# Fitting an antibody to a multiubiquitin domain-containing protein

This site poses a problem of mixed chemistry. Small hydrophobic patches lie among amides, acidic side chains and exposed backbone, so a binder must cover the greasy parts without leaving polar groups stranded. The target is a multiubiquitin domain-containing protein from an unclassified Hydrogenophaga, possibly just one domain of it.

Target sequence: MTAENTSAAKDSDRKQVYKITIDKVHFDVLQPLISGAALLQLAGKVPVDQFGVYIKRKGAQPERIGLDEDVDLREPGVEHFVTLPLDQTEG

The binder is an antibody Fv, numbered sequentially along each chain. Its residues are marked VH or VL, and unmarked residues belong to the target.

Starting design and first lead: VH: DVKLVESGGGLVKPGGSLKLSCAASGFTFSVYIMSWVRQTPEKRLEWVAIILPDGKNKYYSDSVKGRFTISRDNAKNTLYLQMSSLKSEDTAMYYCTRQQRPRGSGSGFDYWGQGTSVTVSS VL: DIQMTQSPASLSASVGETVTITCRASGNILNFLAWYQQKQGKSPQLLVYNANKLEDGVPSRFSGSGSGTQYSLKINSLQPEDFGSYYCQHSLSSPYTFGGGTKLEIK

Here is the predicted structure of the unmutated complex.
């Protein structure tokens, strides 16, 4: 998915496209910072409080990303994510 | 053209049951998250339930949990709401809604049907 | 549950005026905020999603803004077709709570 937000600017506006996977599905992200909540919404895992999202790095256990926690897609190794339904029952 | 058409509303007594249907056309129904939203006589909007494309992940407001069941038939492009143990506070216009597909940073309910009226009264 | 407090509940304005409607969330909703317009006798229509993204076909005199717990819908240069009711809604977590609505009437 791509987004354009200027009507007055010429095509000189440079876009950085960050390619990621969520549950092995490919997505294009147009900004370097993305929250756990935005990752879950992008993957269609809603309501987002019913799912966890995890960054998958080579050689490490997946680490959970908080809903309001930003990850920086410019950093090496920040490109593969997985989701799981939360095990918790709401009362 | 995207079209959502609700049906099945009516007058029922407290404790009764009713099943609402929403016929969808003009889009690939099976890939969209679908929802029911109701509008009370006081014009408040209340979210009722959401169902993910697989038909298995379902979430309900506390006010209807245990009494209502959302379901979908992707082969018939139809969304359902089975309502049981109806109460006077369930009186509302019931809307079928479609959530925008997640193609980046945002979504809302981009299409709403015309609504079907449910009145729960003695 | 995240509660949405919308204000004002009603508003009278003249064609050509600029008005602002606000919503406050009881917790951070991370821009998971939509605005809807409902004209008399019609179903709601999406105006703004993700706090500040305008739905296709919505006039540019509408704009959304805000972050965290506080969000606004601004309508510049009101037109006769803008009178009706407006609702905000968050979609971060269950339940997807709506604000109480704002009825915008012609003065």

All structures and binding effects here are computed, and only experiments could confirm them.

## VH glutamine 99 to phenylalanine

VH Gln99, in CDR-H3, grazes Val46. True or false: this mutation would raise predicted affinity?

False; it falls sharply, and no reliable pose emerges. A rigid ring may need more room than this spot offers.

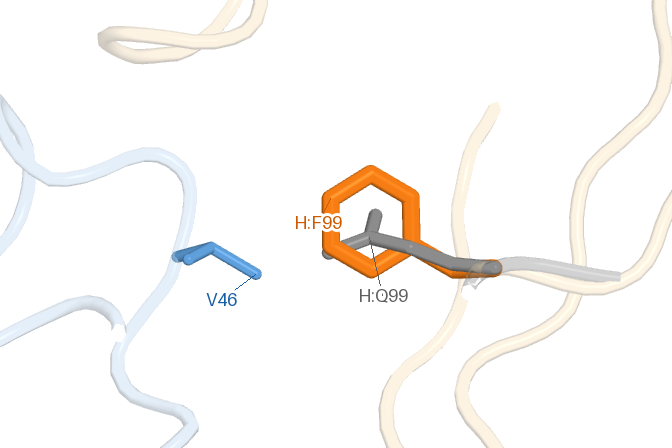
VH glutamine 99 to phenylalanine, overlaid on the earlier pose near Val46, with the old side chain gray, the new one orange and the target blue. In every panel, a dashed line is a polar contact in that particular model; some don't hold up in repeat predictions, and the text doesn't count them.

## VL serine 94 to alanine

VL Ser94, in CDR-L3, rests against Pro47. Is the variant predicted to bind more strongly or more weakly than the current lead?

Much more weakly, with no dependable placement. Only a hydroxyl is removed, which suggests that it supports the loop or its polar surroundings.

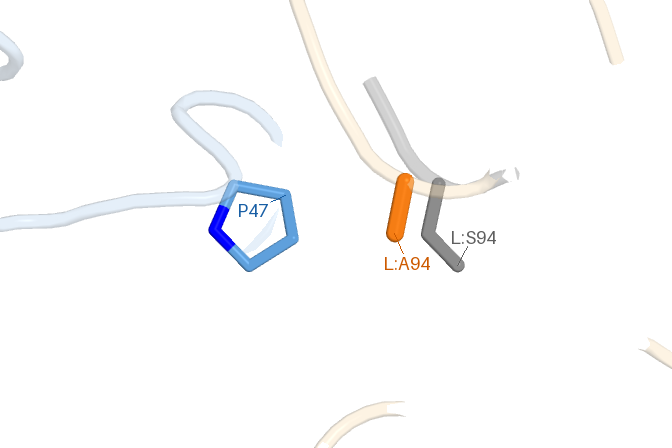
VL serine 94 to alanine, overlaid on the earlier pose beside Pro47.

## VH isoleucine 33 to arginine, VL tyrosine 96 to phenylalanine

VH Ile33, in CDR-H1, brushes Gly44 and Val46, while VL Tyr96 packs against Pro47. How does modelled binding compare with the current lead's?

It is far weaker, and the pose is uncertain. A charge beside Val46 or the missing hydroxyl could be responsible.

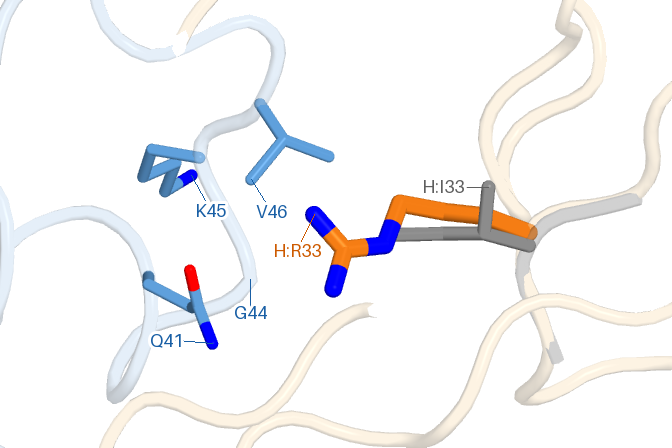
VH isoleucine 33 to arginine, overlaid on the earlier pose near Gly44 and Val46.

## VH tyrosine 59 to histidine, VH proline 102 to methionine, VL serine 93 to histidine

VH Tyr59 covers Pro47 and Gln50, VH Pro102 meets Gln41 and Leu42, and VL Ser93 touches Asp49. True or false: these mutations would boost computed affinity?

False; it drops steeply, leaving no convincing pose. Three contacts change together, so none can be blamed individually.

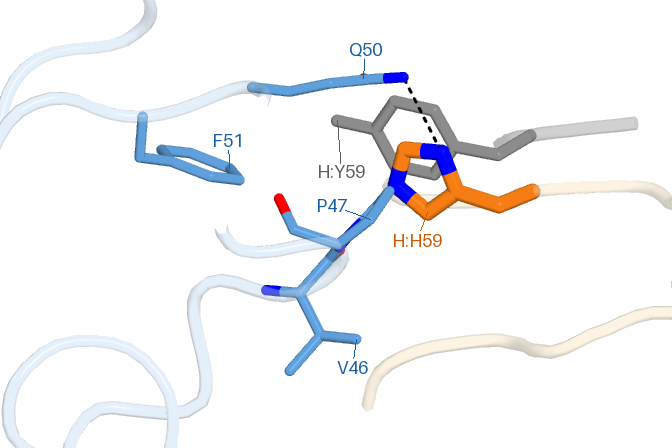
VH tyrosine 59 to histidine, near Pro47, Gln50 and Phe51.

## VH glutamine 100 to asparagine, VH serine 105 to threonine, VL tyrosine 96 to tryptophan

VH Gln100 has no steady contact, VH Ser105 skims Gln41, and VL Tyr96 lies on Pro47. Should we expect a stronger or weaker binder?

A far weaker one, with its position unresolved. Each mutation is conservative, but together they may disturb how the loops fit.

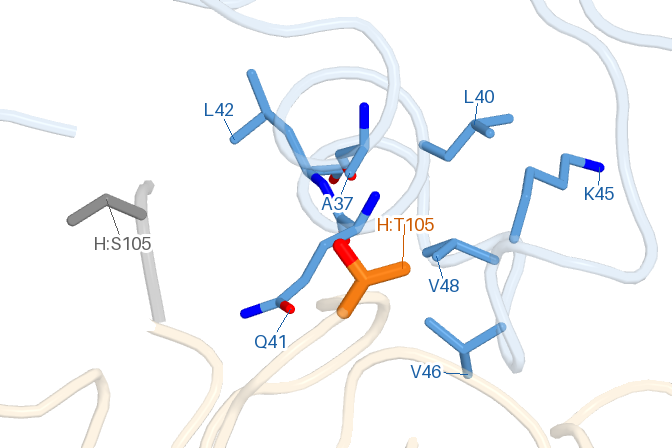
VH serine 105 to threonine, overlaid on the earlier pose near Gln41 and Leu42.

## VH proline 102 to isoleucine, VH glycine 104 to arginine, VL phenylalanine 32 to leucine

VH Pro102 and VL Phe32 flank the target helix at Gln41, also touching Leu42 and Ala37 respectively. VH Gly104 just reaches Leu42. How is this variant predicted to bind?

Much more weakly than the current lead, without a credible pose. Losing the aromatic ring or reshaping CDR-H3 might spoil the fit.

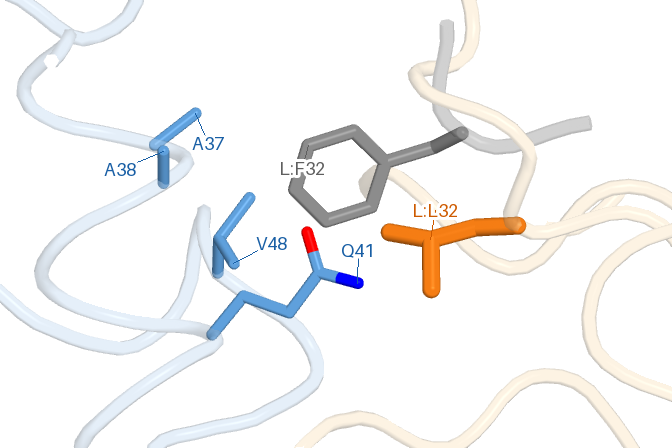
VL phenylalanine 32 to leucine, near Ala37 and Gln41.

## VL serine 93 to histidine, VL serine 94 to isoleucine

These serines sit against Asp49 and Pro47 respectively. True or false: enlarging both would raise predicted affinity?

False; it falls a long way, and the docking is unreliable. This closely placed loop may have little room for bulk.

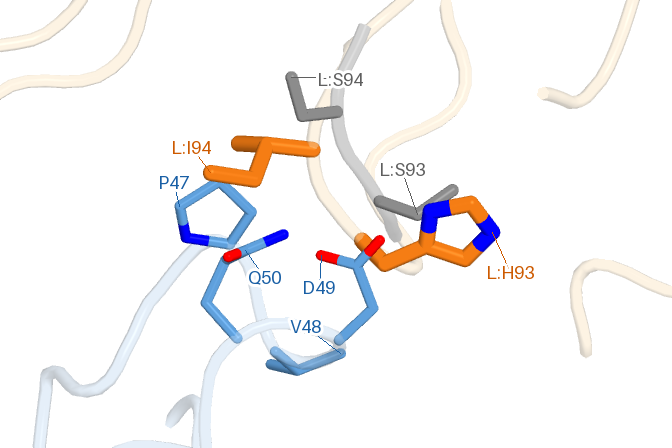
VL serine 93 to histidine and serine 94 to isoleucine, overlaid on the earlier pose along Pro47 to Gln50.

## VH serine 107 to arginine

VH Ser107 hydrogen-bonds to Gln41. Is the variant stronger or weaker in the model?

Far weaker, with no trustworthy pose. Arginine can donate hydrogen bonds too, but is probably too long for serine's place.

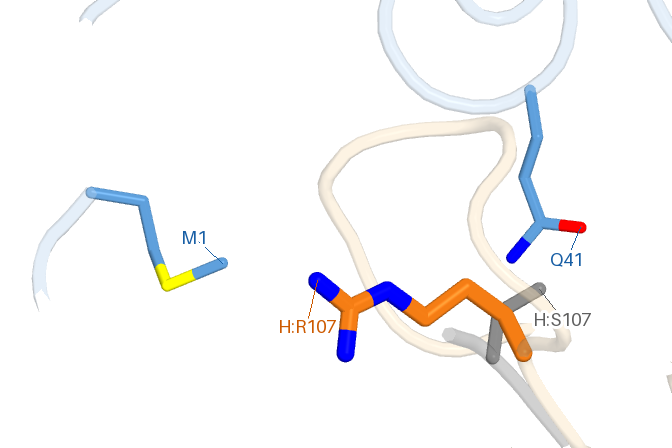
VH serine 107 to arginine, overlaid on the earlier pose with Met1 and Gln41.

## VH valine 31 to isoleucine, VH proline 102 to tyrosine

VH Val31 makes no lasting contact, and VH Pro102 leans on Gln41 and Leu42. How does predicted binding compare with the current lead's?

It is tighter, and this variant becomes the lead. VH Tyr102 packs against Leu42, VH Ile33 settles onto Val46, and VH Ile31 still has no steady partner. An aromatic face plausibly suits the leucine, although neither mutation is tested alone.

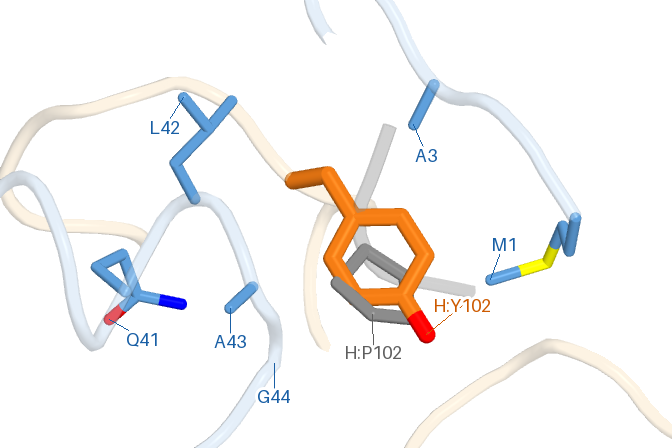
VH proline 102 to tyrosine, near Met1, Gln41 and Leu42.

## VH isoleucine 33 to proline

VH Ile33 now packs against Gly44 and Val46. True or false: proline would improve modelled affinity?

True, and the mutation is kept. VH Pro33 retains the Val46 contact, while VL Lys53 gains packing and a salt bridge with Glu4. The compact ring may let the whole Fv seat better.

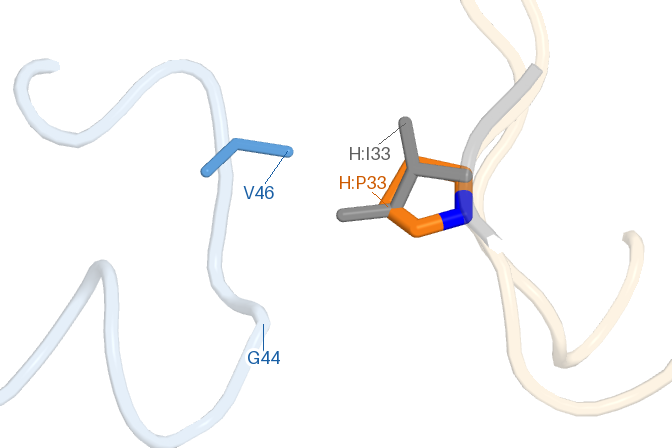
VH isoleucine 33 to proline, beside Gly44 and Val46.

## VH glycine 106 to lysine, VL serine 94 to glycine

VH Gly106 has no stable contact. VL Ser94 touches Pro47 and Gln50 and makes a backbone hydrogen bond to Asp49. Is predicted binding stronger or weaker?

Much weaker, and no clear pose remains. Glycine may loosen CDR-L3, though the lysine could also be responsible.

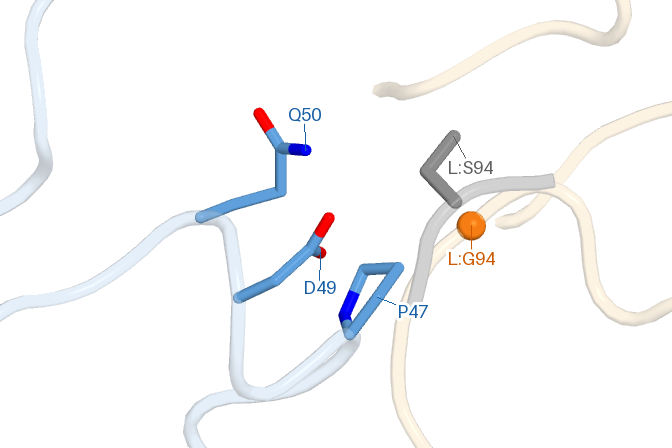
VL serine 94 to glycine, overlaid on the earlier pose near Pro47, Asp49 and Gln50.

## VL leucine 30 to arginine

VL Leu30, in CDR-L1, lies against Leu67 and Asp68. How is the variant expected to bind?

Far more weakly than the current lead, with an uncertain pose. Arginine seems a natural partner for Asp68, and the contacts do not explain the loss.

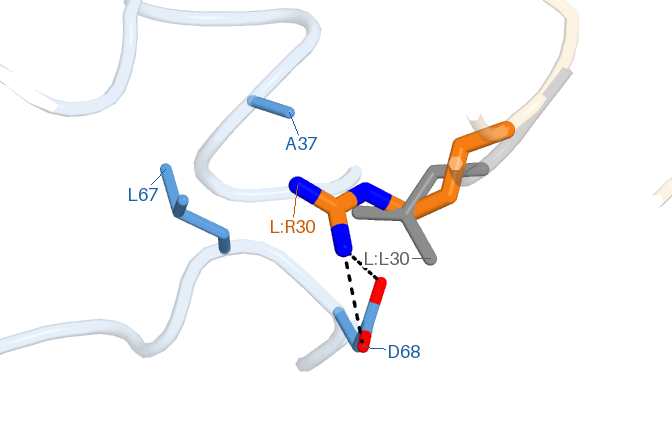
VL leucine 30 to arginine, near Leu67 and Asp68.

## VH glutamine 100 to arginine, VL leucine 30 to isoleucine

VH Gln100 grazes Gln41, and VL Leu30 spans Leu67 and Asp68. True or false: this pair would increase computed affinity?

False; it drops greatly. VH Arg100 finds no steady partner, and VL Ile30 touches only Asp68. VH Gly106 gains a backbone hydrogen bond to Gln41, but VH Tyr102 leaves Met1 and VL Lys53 loses Glu4. These losses probably outweigh the gain.

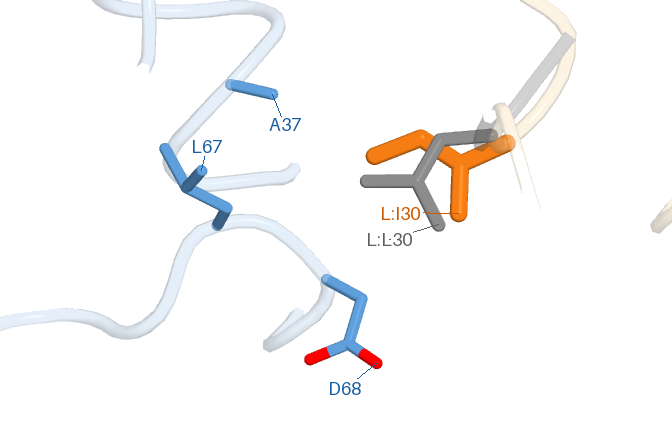
VL leucine 30 to isoleucine, near Leu67 and Asp68.

## VH leucine 52 to asparagine, VH glycine 104 to leucine, VL leucine 30 to arginine

VH Leu52, in CDR-H2, covers Val46 and Phe51. VH Gly104 lightly touches Ala3, Glu4, Gln31, Ala38 and Leu42, while VL Leu30 meets Leu67 and Asp68. Is this variant predicted to be stronger or weaker?

Stronger, and all three mutations are carried forward. VH Asn52 hydrogen-bonds to the Val46 backbone, VH Leu104 packs against Ala3, Glu4 and Gln31, and VL Arg30 forms a salt bridge with Asp68.

VH Ile50, VH Pro53 and VH Asn57 gain contacts with Val46, Gly44 and Phe51 respectively, although VL Phe32 and VL Lys53 lose some packing. Since the arginine alone fares badly, the VH mutations probably supply the gain or allow its salt bridge to form.

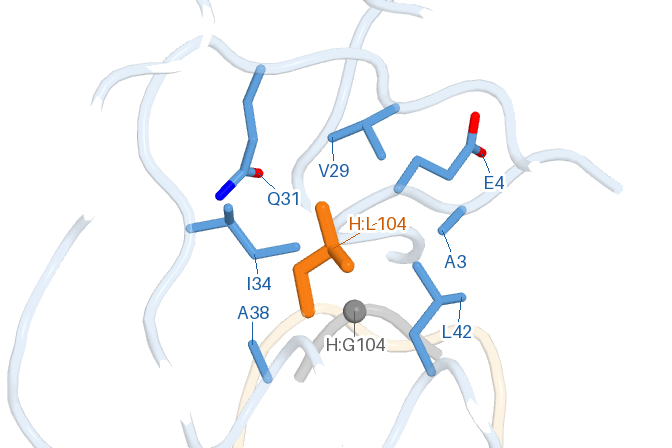
VH glycine 104 to leucine, near Ala3, Glu4 and Gln31.

## VL arginine 30 to tyrosine, VL tyrosine 96 to tryptophan

VL Arg30 pairs with Asp68, and VL Tyr96 rests on Pro47. How does modelled binding compare with the current lead's?

It is weaker. VL Tyr30 hardly reaches Asp68, and VL Trp96 spreads onto Val46 as well as Pro47, while VH Gln99 loses Val46. The broken ion pair or crowding by tryptophan could explain this.

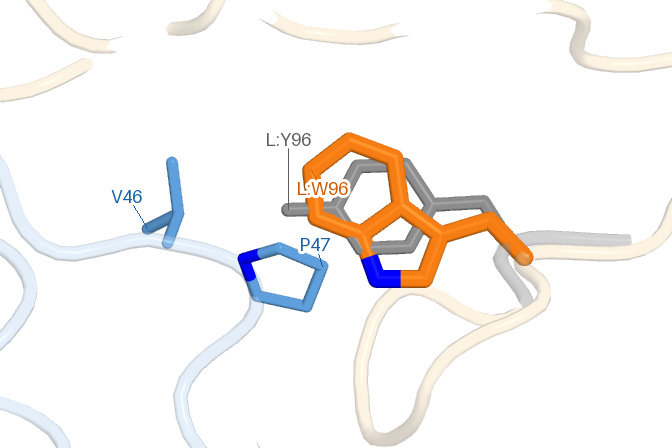
VL tyrosine 96 to tryptophan, beside Val46 and Pro47.

## VH arginine 103 to histidine, VH serine 107 to arginine

Both residues hydrogen-bond to Gln41, VH Arg103 through its backbone. True or false: these mutations would boost predicted affinity?

False; it falls sharply. Both positions keep their bonds, and VH Arg107 adds packing on Gln41 and a bond to the Ala37 backbone. However, the pose shifts, and the backbone bond to Gln41 passes from VH Ser105 to VH Gly106. Again, arginine seems too large here.

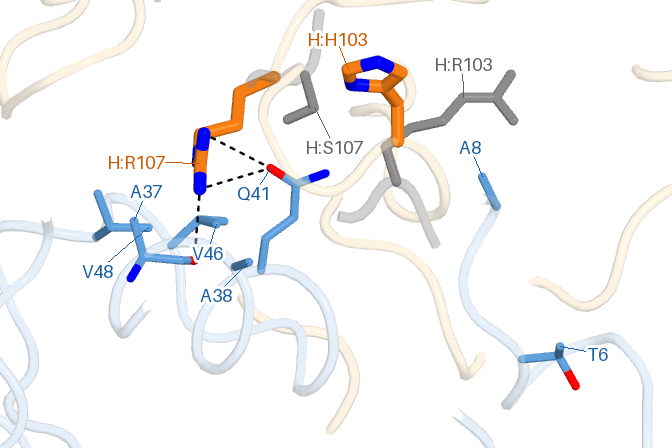
VH arginine 103 to histidine and serine 107 to arginine, near Ala37 and Gln41.

## VH serine 105 to glycine

VH Ser105 makes a backbone hydrogen bond to Gln41. Is the variant expected to be stronger or weaker?

Weaker. The bond disappears and VH Ile50 loses Val46, despite new packing by VH Pro33 on Gly44 and VL Phe32 on Val48. Serine may help hold the backbone in a bonding shape.

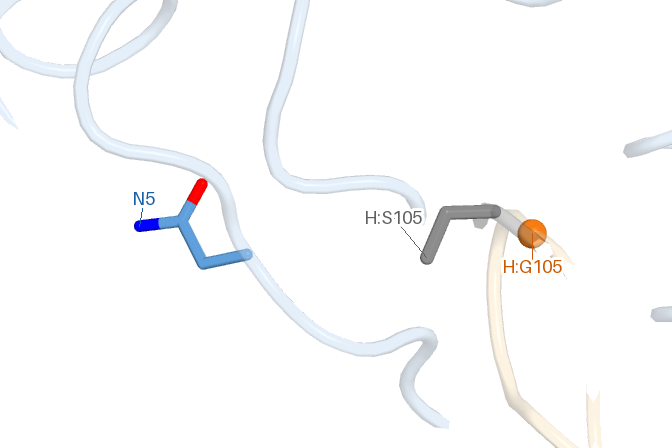
VH serine 105 to glycine, with Asn5.

## VL arginine 30 to histidine

VL Arg30 packs against Asp68 and forms a salt bridge with it. How is the variant predicted to bind?

About as well as the current lead, which stays in place. VL His30 packs against Asp68 and hydrogen-bonds to it, and VH Arg101 picks up Ala43. A hydrogen bond can apparently replace the ion pair.

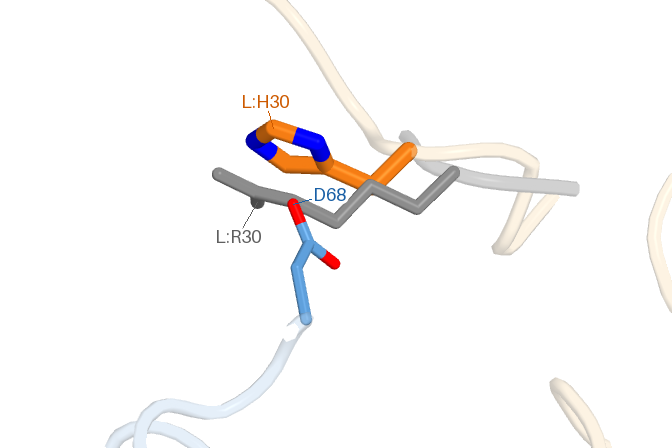
VL arginine 30 to histidine, beside Asp68.

## What this target wants

The best design carries VH Ile31, Pro33, Asn52, Tyr102 and Leu104, together with VL Arg30. Its modelled interface is confident, and its predicted binding is far better than the starting design's.

Final design: VH: DVKLVESGGGLVKPGGSLKLSCAASGFTFSIYPMSWVRQTPEKRLEWVAIINPDGKNKYYSDSVKGRFTISRDNAKNTLYLQMSSLKSEDTAMYYCTRQQRYRLSGSGFDYWGQGTSVTVSS VL: DIQMTQSPASLSASVGETVTITCRASGNIRNFLAWYQQKQGKSPQLLVYNANKLEDGVPSRFSGSGSGTQYSLKINSLQPEDFGSYYCQHSLSSPYTFGGGTKLEIK

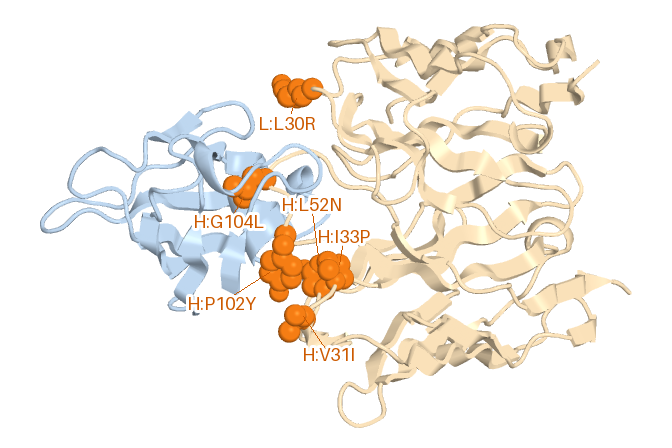
The final complex, with the target pale blue, the binder pale orange and the mutated side chains as orange spheres.

The predictions favor snug packing around Val46 and Pro47, supplied by VH Pro33, Ile50 and Tyr59 and VL Tyr96, with VH Asn52 satisfying the target backbone. At Gln41 they favor hydrogen bonds from the backbones of VH Arg103 and Ser105 and from the small VH Ser107. An aromatic at VH 102 covers Met1 and Leu42, and leucine at VH 104 reaches Ala3, Glu4 and Gln31, though both arrive alongside other mutations. Once the VH mutations are present, Asp68 accepts arginine or histidine at VL 30.

The predictions argue against phenylalanine at VH 99, arginine at VH 107 and glycine at VH 105. They also favor keeping VL Ser94, since every variant that replaces it loses its reliable pose.